The starting design is a helical minibinder modelled against ribosome-binding factor A from Bacteroidota, and it sits on the target with its first and third helices. Both the structures and the verdicts on whether a change helps, hurts or preserves binding come from computation, not measurement.

Target sequence: MSIAVTCSPMTGSTRQQRVAKLIQKEMSDIFQRDRRGLLDNAFLSIAEVRVSPDLSVAKLYISMMLVKDKQALLAKINDHKKEFRKLLGDKVGKQLRIVPEIVFYVDEVEENAQKLDDIINNLNIPPTE

Starting design: GNDDKEIFEEYMKEFVKAWRNGRPELALKILKELLEQIEDEELRREVEKFIRFMKKYIEIMEQ

Structure prediction before any mutation:
């Protein structure tokens, strides 16, 4: 899907939804491909993106699996948000005239299911090379 | 039982490989096969969480 910024009026909710879906897809791919090790080999995807009406800011809500301390990882991700925005811009710069500023949050929908650490700690799962 | 834990570990190693190799549909298939192989309710609930995560990821990438 290609999203063009034009001088013609567009409905804000449709335009926001298209930008949000684009960012969600591309940032999920960026997180999955994180070969620099910034994400501690966590299973991450972008569960939701909320874009401001003027398209200047995007709030990205991260679904996290295999993460012992989600708030600590979130803080690390936000400390590197400039780098993630640059990666996003490389993927979407032809589709968006202006790449929004990005801020990351934890998606809390799955939070109450935290017995995973006990099970995984007893597994010998090799690290990513 | 002991068998469920060993089965879980074997399948989860293959799941992690499939995920890291960019094969999310294979990763999901591995989890579904794992669910068929185990009876322990706590392990089944954890596998269901991974299945939900993988289904959502695939949905995002197909949009």
């Amino acid at each position: 899907m290609s999203i063009a910024v034009t001088c013609s009026p567009m409905t804000g909710s449709t335009r926001q939804q298209r930008v949000a879906k684009l960012i969600q897809k591309e940032m999920s791919d960026i997180f999955q491909r994180d070969r620099r090790g910034l994400l501690d080999n966590a299973f991450l995807s972008i569960a939701e993106v909320r874009v401001s009406p003027d398209l200047s800011v995007a709030k990205l809500y991260i679904s996290m699996m295999l993460v012992k301390d989600k708030q600590a990882l979130l803080a690390k991700i936000n400390d590197h948000k400039k780098e993630f925005r640059k990666l996003l811009g490389d993927k979407v710069g032809k589709q968006l005239r202006i790449v929004p500023e990005i801020v990351f949050y934890v998606d809390e929908v799955e939070e109450n299911a935290q017995k995973l650490d006990d099970i995984i700690n007893n597994l010998n799962i090799p690290p990513t090379e | 039982g002991n068998d469920d834990k060993e089965i879980f570990e074997e399948y989860m190693k293959e799941f992690v490989k499939a995920w890291r190799n960019g094969r999310p549909e294979l990763a999901l298939k591995i989890l579904k096969e794992l669910l068929e192989q185990i009876e322990d309710e706590e392990l089944r609930r954890e596998v269901e969480k991974f299945i939900r995560f993988m289904k959502k990821y695939i949905e995002i990438m197909e949009q």

Binder Phe15, Trp19, Phe50 and Phe53 cover a largely hydrophobic patch around target Phe43 and Met65. The binder's C-terminal end follows the target helix running from Lys21 to Gln32, while other binder residues meet the target's C-terminal stretch around Leu116 to Thr128. Each design below mutates the template, meaning the best binder so far.

The first design combines R20H and R45K. Arg20 packs against target Thr128 and makes a backbone hydrogen bond to Arg35, while Arg45 has no lasting partner. The variant is predicted to bind the target better and becomes the template. His20 only grazes target Gln32, Asn41 and Thr128, and Lys45 stays free, so the contacts don't explain the gain.

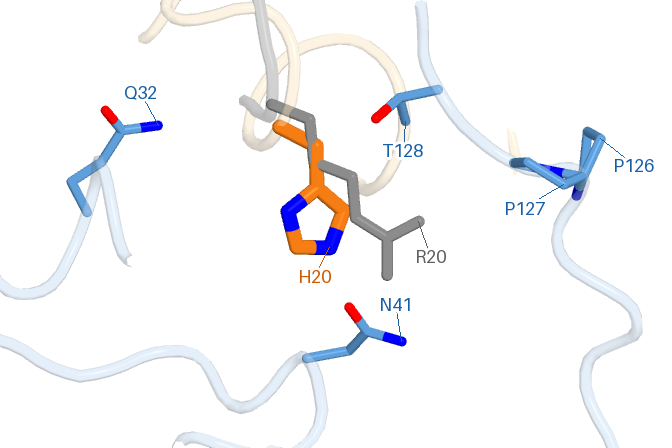
R20H near target Gln32, Asn41 and Thr128, with the old side chain gray, the new one orange and target residues blue. Only one of the repeated predictions is pictured each time, with dashes for its possible hydrogen bonds; the text goes by what most predictions agree on, which may be fewer bonds.

F50L changes a ring that rests on target Met65 and Leu66. Predicted recognition equals the template's, so Phe50 stays. Leucine reaches the same partners, suggesting that this spot needs hydrophobic bulk more than aromaticity.

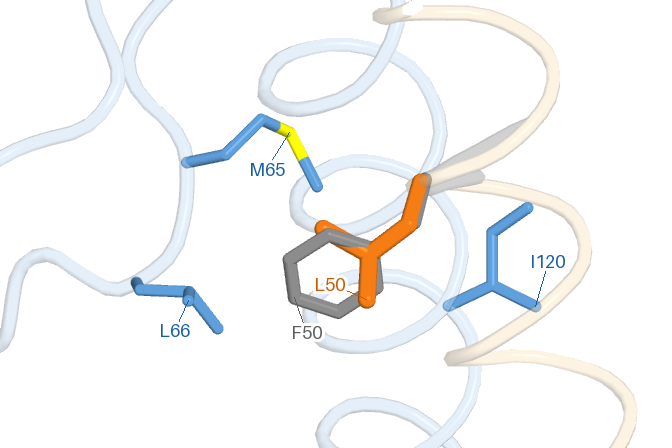
F50L beside target Met65 and Leu66.

Y57H replaces a tyrosine lying against target Ser28 and Gln32. It is predicted to improve binding and is carried forward. His57 keeps that packing, adds target Ser45, and hydrogen-bonds to Gln32 and Ser45 as the binder shifts its pose. A compact ring with polar nitrogens plausibly suits this polar pocket better.

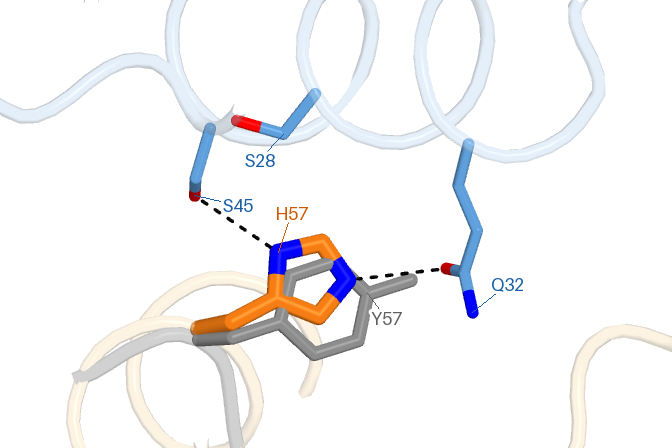
Y57H among target Ser28, Gln32 and Ser45.

Next come D4F, W19H and F53T. Asp4 just brushes target Leu123. Trp19 packs on target Gln32 and Phe43, with a backbone hydrogen bond to Gln32, and Phe53 covers target Phe43, Leu44, Ser45, Ser63 and Met65. The variant is predicted to bind far worse and is dropped. It has no reliable pose; shrinking two central aromatics is a likely cause, though their effects can't be separated.

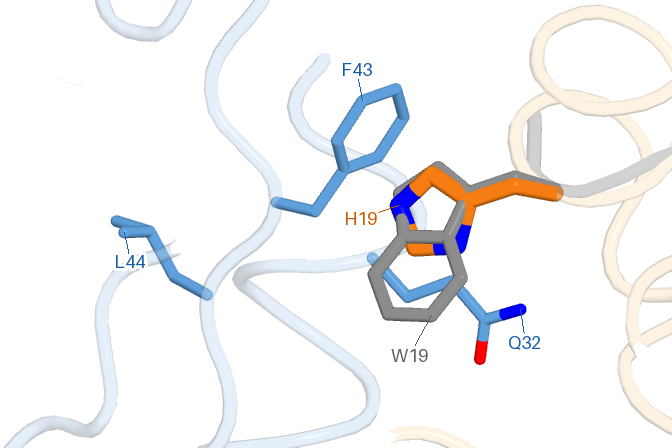
W19H overlaid on the template's pose, with target Gln32, Phe43 and Leu44.

Another design combines W19F, K45R and K49R. Trp19 sits on target Gln32 and Phe43, Lys45 has no regular contact, and Lys49 forms a salt bridge with target Glu110 while lying near the like-charged Lys115. Predicted recognition is poorer, and the template stands. Phe19 keeps tryptophan's partners and Arg49 pairs with target Glu111, but binder contacts with target Ile120 and Leu123 disappear. This design alone can't tell us which mutation is responsible.

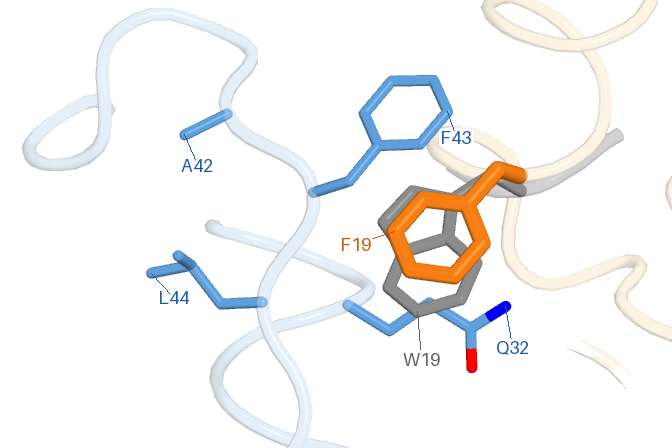
W19F with target Gln32, Ala42, Phe43 and Leu44.

H20N, L43N and F53H alter a light touch on target Gln32, packing on Ile119 and Ile120, and the broad cover over the Phe43 and Met65 patch, respectively. Together they are expected to impair binding severely, and none is kept. The model can't place this binder with confidence, perhaps because two hydrophobic contacts turn polar at once.

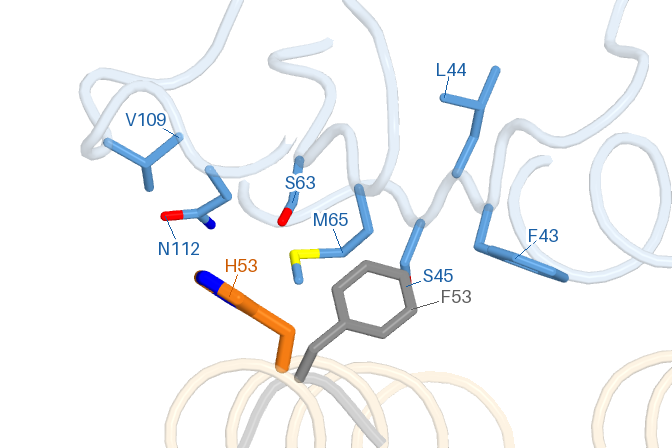
F53H overlaid on the template's pose, with target Phe43, Leu44, Ser45, Ser63 and Met65.

W19F now appears alone, again replacing the indole on target Gln32 and Phe43. The variant is predicted to bind worse, so Trp19 stays. Phe19 holds the same partners and binder His20 gains backbone partners at target Gln32 and Asn41, but packing on target Ile119, Ile120 and Leu123 is lost. The smaller ring may seat this particular template differently, at the expense of those distant contacts.

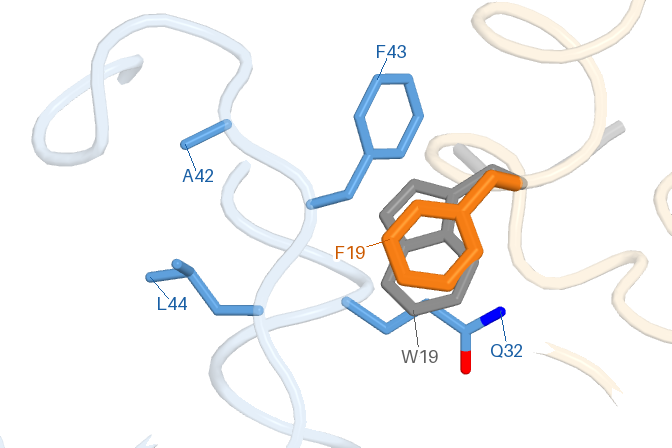
The single mutation W19F against target Gln32 and Phe43.

H57Q replaces the histidine that packs on target Ser28 and hydrogen-bonds to Gln32 and Ser45. Predicted recognition is far poorer, and His57 is retained. Of those partners, Gln57 keeps only packing on Ser45, and binder Gln63 loses target Lys21. Polarity alone seems insufficient: the rigid ring probably both fills the pocket and aims the hydrogen bonds.

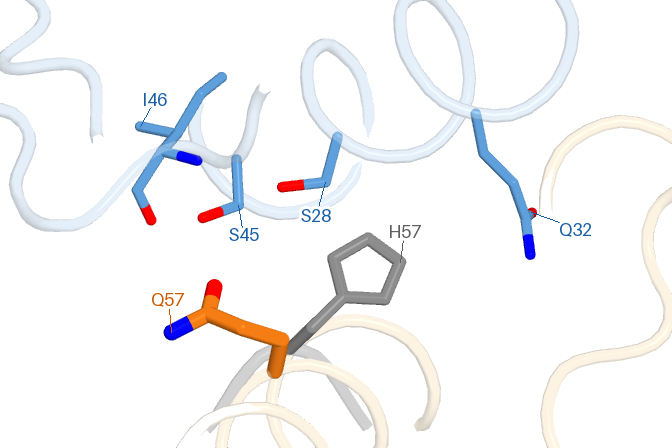
H57Q with target Ser28, Gln32 and Ser45.

F15Y and F53L change two rings that meet target Phe43, with Phe53 also spanning the strand surface out to Met65. The pair is predicted to impair binding heavily and is discarded. No dependable pose emerges. Either the added hydroxyl or the loss of a flat ring could disturb the hydrophobic center.

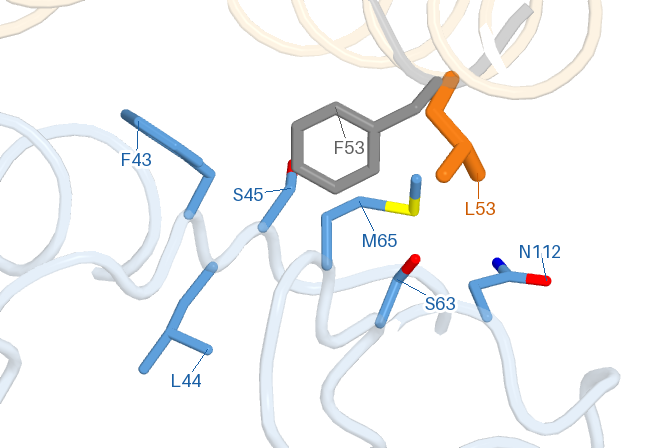
F53L overlaid on the template's pose, with target Phe43, Ser45 and Met65.

The next design carries K5L, P24S and E46D. Lys5 packs on target Ile120, Pro24 skims Gln32, and Glu46 lies against Lys115, Leu116 and Ile119, forming a salt bridge with Lys115. The variant is predicted to bind better and becomes the template. Leu5 packs on target Ile119, Ser24 hydrogen-bonds to Gln32, and the shorter Asp46 trades the salt bridge for hydrogen bonds to the backbone of Lys115 and Leu116. Any of these could contribute.

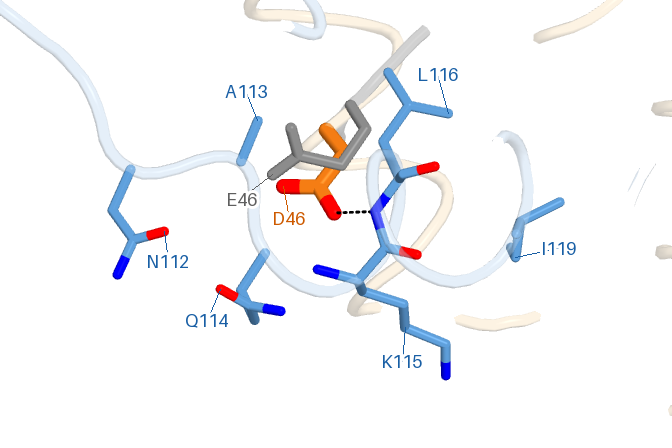
E46D beside target Ala113, Lys115, Leu116 and Ile119.

R52E reverses the charge of an arginine paired with target Glu111. Predicted recognition matches the template's, so Arg52 remains. Glu52 finds no stable partner, which suggests the salt bridge is worth little, as is common for exposed ones.

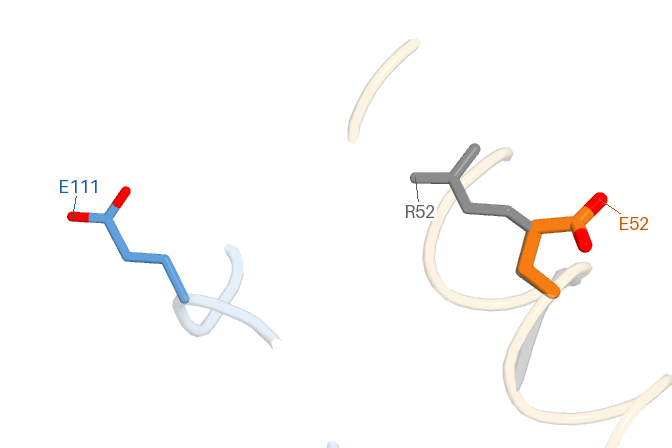
R52E near target Glu111.

W19H is next paired with Q63K. Trp19 lies on target Gln32 and Phe43, while Gln63 packs on target Lys21 and hydrogen-bonds to its backbone and to Gln24. The combination greatly impairs modelled binding and is set aside. His19 keeps its partners, but Lys63 merely grazes target Lys25, and binder His20 loses its bonds to Gln32 and Arg35. A more polar ring on Phe43 and a positive charge near target lysines are both plausible liabilities.

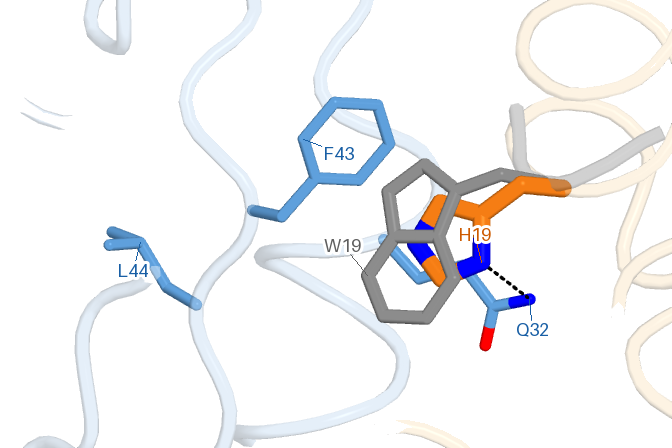
W19H with target Gln32, Phe43 and Leu44.

W19I, G22V and Q63N change the ring on target Gln32 and Phe43, a loop glycine just reaching Gln32 and Arg33, and the glutamine bonded to Lys21 and Gln24. The variant is predicted to bind far worse, leaving the template unchanged. Its placement is uncertain. Losing the ring, straining a glycine turn or shortening the terminal side chain could each be responsible.

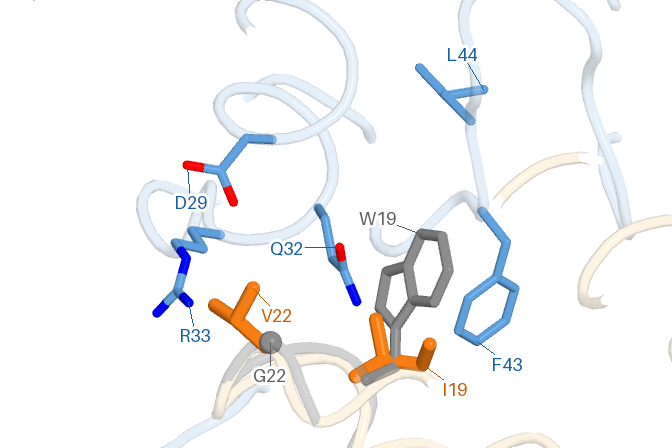
W19I and G22V overlaid on the template's pose, with target Gln32, Arg33 and Phe43.

K49R alone replaces a lysine that now packs on target Glu111 and hydrogen-bonds to the backbone of Asn112. Predicted recognition is level with the template's, and Lys49 stays. Arg49 only brushes target Met65 and Glu110 through Ala113, so the lysine's specific contacts appear dispensable.

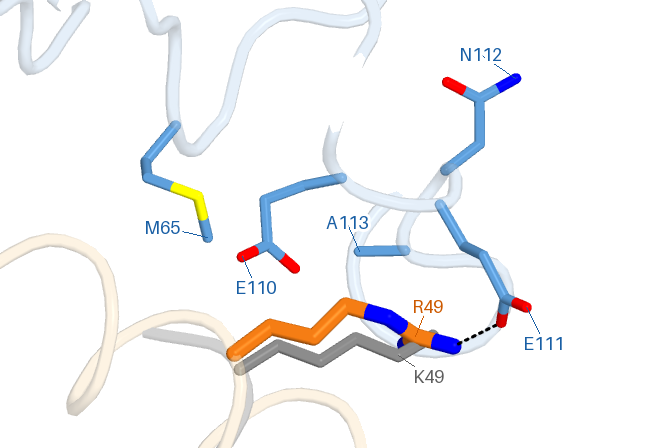
K49R near target Met65 and Glu110 through Ala113.

H20R restores the original residue where histidine bonds to the backbone of target Gln32 and, through its own backbone, to Arg35. It is expected to make no difference to binding, and His20 is kept. Arg20 hydrogen-bonds to the backbone of target Phe31, Gln32 and Ala42 and packs on Asp34. Either donor seems able to serve this stretch of backbone.

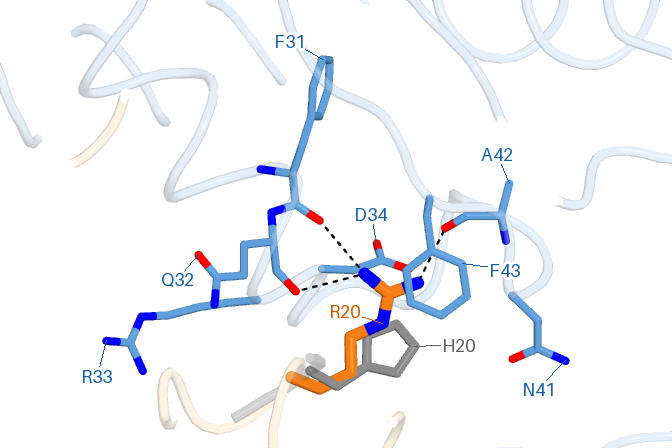
H20R with target Phe31, Gln32, Asp34 and Ala42.

N21D puts a charge on an asparagine that hydrogen-bonds to target Arg35. The variant is predicted to bind worse and is not adopted. Asp21 forms no salt bridge with that arginine, only a backbone hydrogen bond to Arg33. Binder Val16 also loses target Phe43 and His57 loses its bond to Ser45, so a wider rearrangement may be the cost.

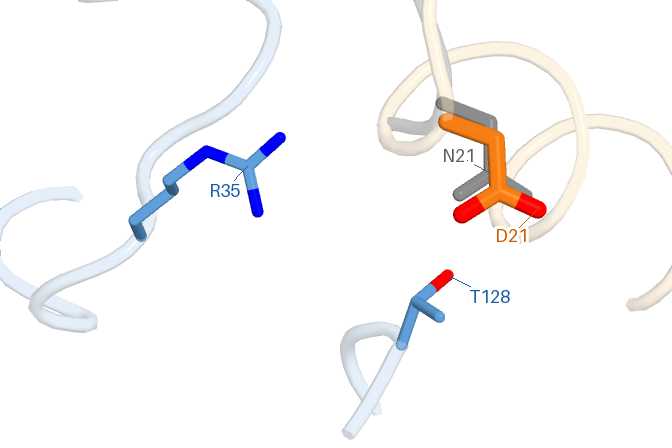
N21D near target Arg35 and Thr128.

F8Y, E9S and I60R come together. Phe8 packs on target Leu116, Ile119, Ile120 and Leu123, Glu9 on Leu123, and Ile60 on Gln24. Predicted recognition is far poorer, and the template stands. The pose shifts, Tyr8 and Ser9 lose steady contact, and Arg60 reaches target Ser45 and Ala47. That long side chain may displace the binder, though it is never tested alone.

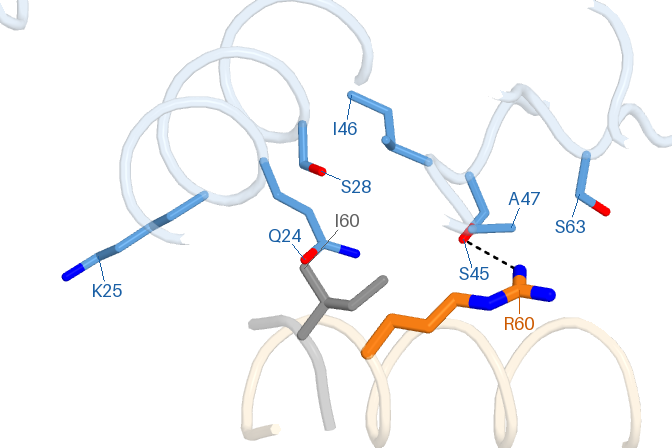
I60R with target Gln24, Ser45 and Ala47.

F15Y alone adds a hydroxyl to a ring packed on target Phe43. It is predicted to impair binding severely, so Phe15 stays. Tyr15 still touches target Phe43, but binder Val16 and Trp19 no longer do. The hydroxyl seems to disrupt a snug hydrophobic cluster, which could also account for the earlier result when F15Y was paired with F53L.

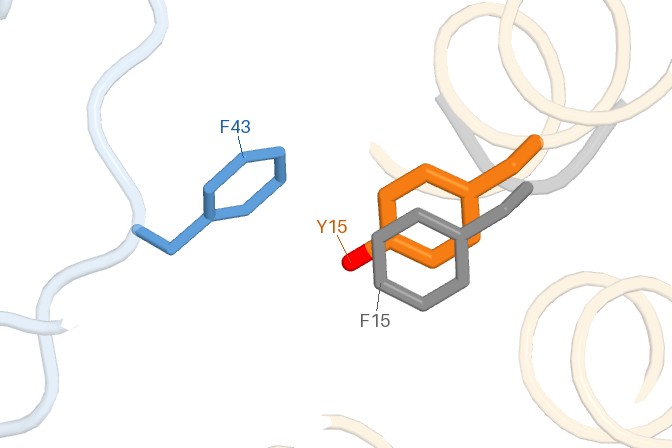
F15Y against target Phe43.

Another design combines F8Y, V16S and W19F. Phe8 covers target Leu116, Ile119, Ile120 and Leu123, Val16 touches Phe43 and Ile125, and Trp19 lies on Gln32 and Phe43. The variant is predicted to bind better and becomes the template. Tyr8 has no lasting contact, Ser16 keeps target Phe43, Phe19 keeps tryptophan's partners, and His20 settles against target Asn41, Ala42 and Phe43. Since W19F alone was predicted to be harmful earlier, context apparently matters. Smaller residues at 16 and 19 may together let His20 pack closer, but no mutation can take sole credit.

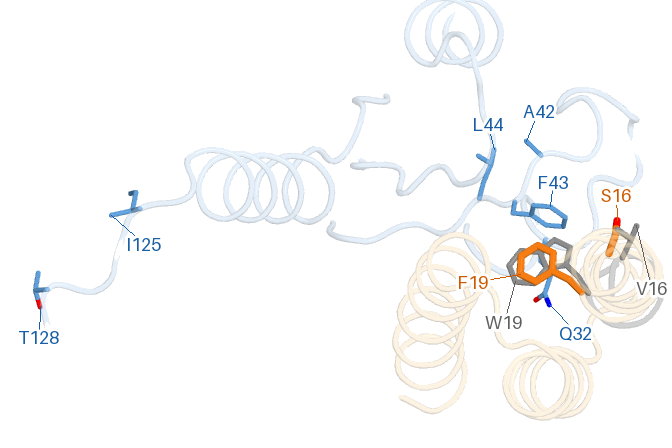
W19F and V16S with target Gln32, Ala42, Phe43 and Ile125.

That design is the overall best, and is predicted to bind far better than the start, with a confidently modelled interface. It carries K5L, F8Y, V16S, W19F, R20H, P24S, R45K, E46D and Y57H.

Final design: GNDDLEIYEEYMKEFSKAFHNGRSELALKILKELLEQIEDEELRKDVEKFIRFMKKHIEIMEQ

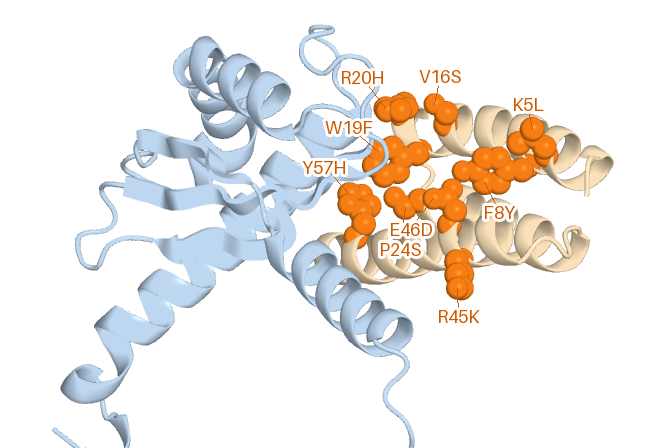
The final complex, with the target pale blue, the binder pale orange and side chains that differ from the start as orange spheres.

The predictions favor hydrophobic cover over target Phe43 and Met65. That means phenylalanine at binder position 15, phenylalanine or leucine at 50, and tryptophan or, in the right surroundings, phenylalanine at 19. Phe53 looks central too, although it is only ever mutated alongside other residues.

Beside that patch, the predictions favor well-placed hydrogen bonds. The clearest case is His57 between target Gln32 and Ser45. Histidine or arginine works at binder position 20, and the best design also uses Ser24 on target Gln32 and Gln63 on target Lys21 and Gln24. The charged contacts at binder positions 49 and 52 appear to matter little, and packing on target Leu116 to Ile125 is absent from the final interface.

The models argue against tyrosine at binder position 15, glutamine at 57 and aspartate at 21. With less certainty, they also disfavor smaller or polar residues at 53, histidine or isoleucine at 19, arginine at 60 and replacing Gln63.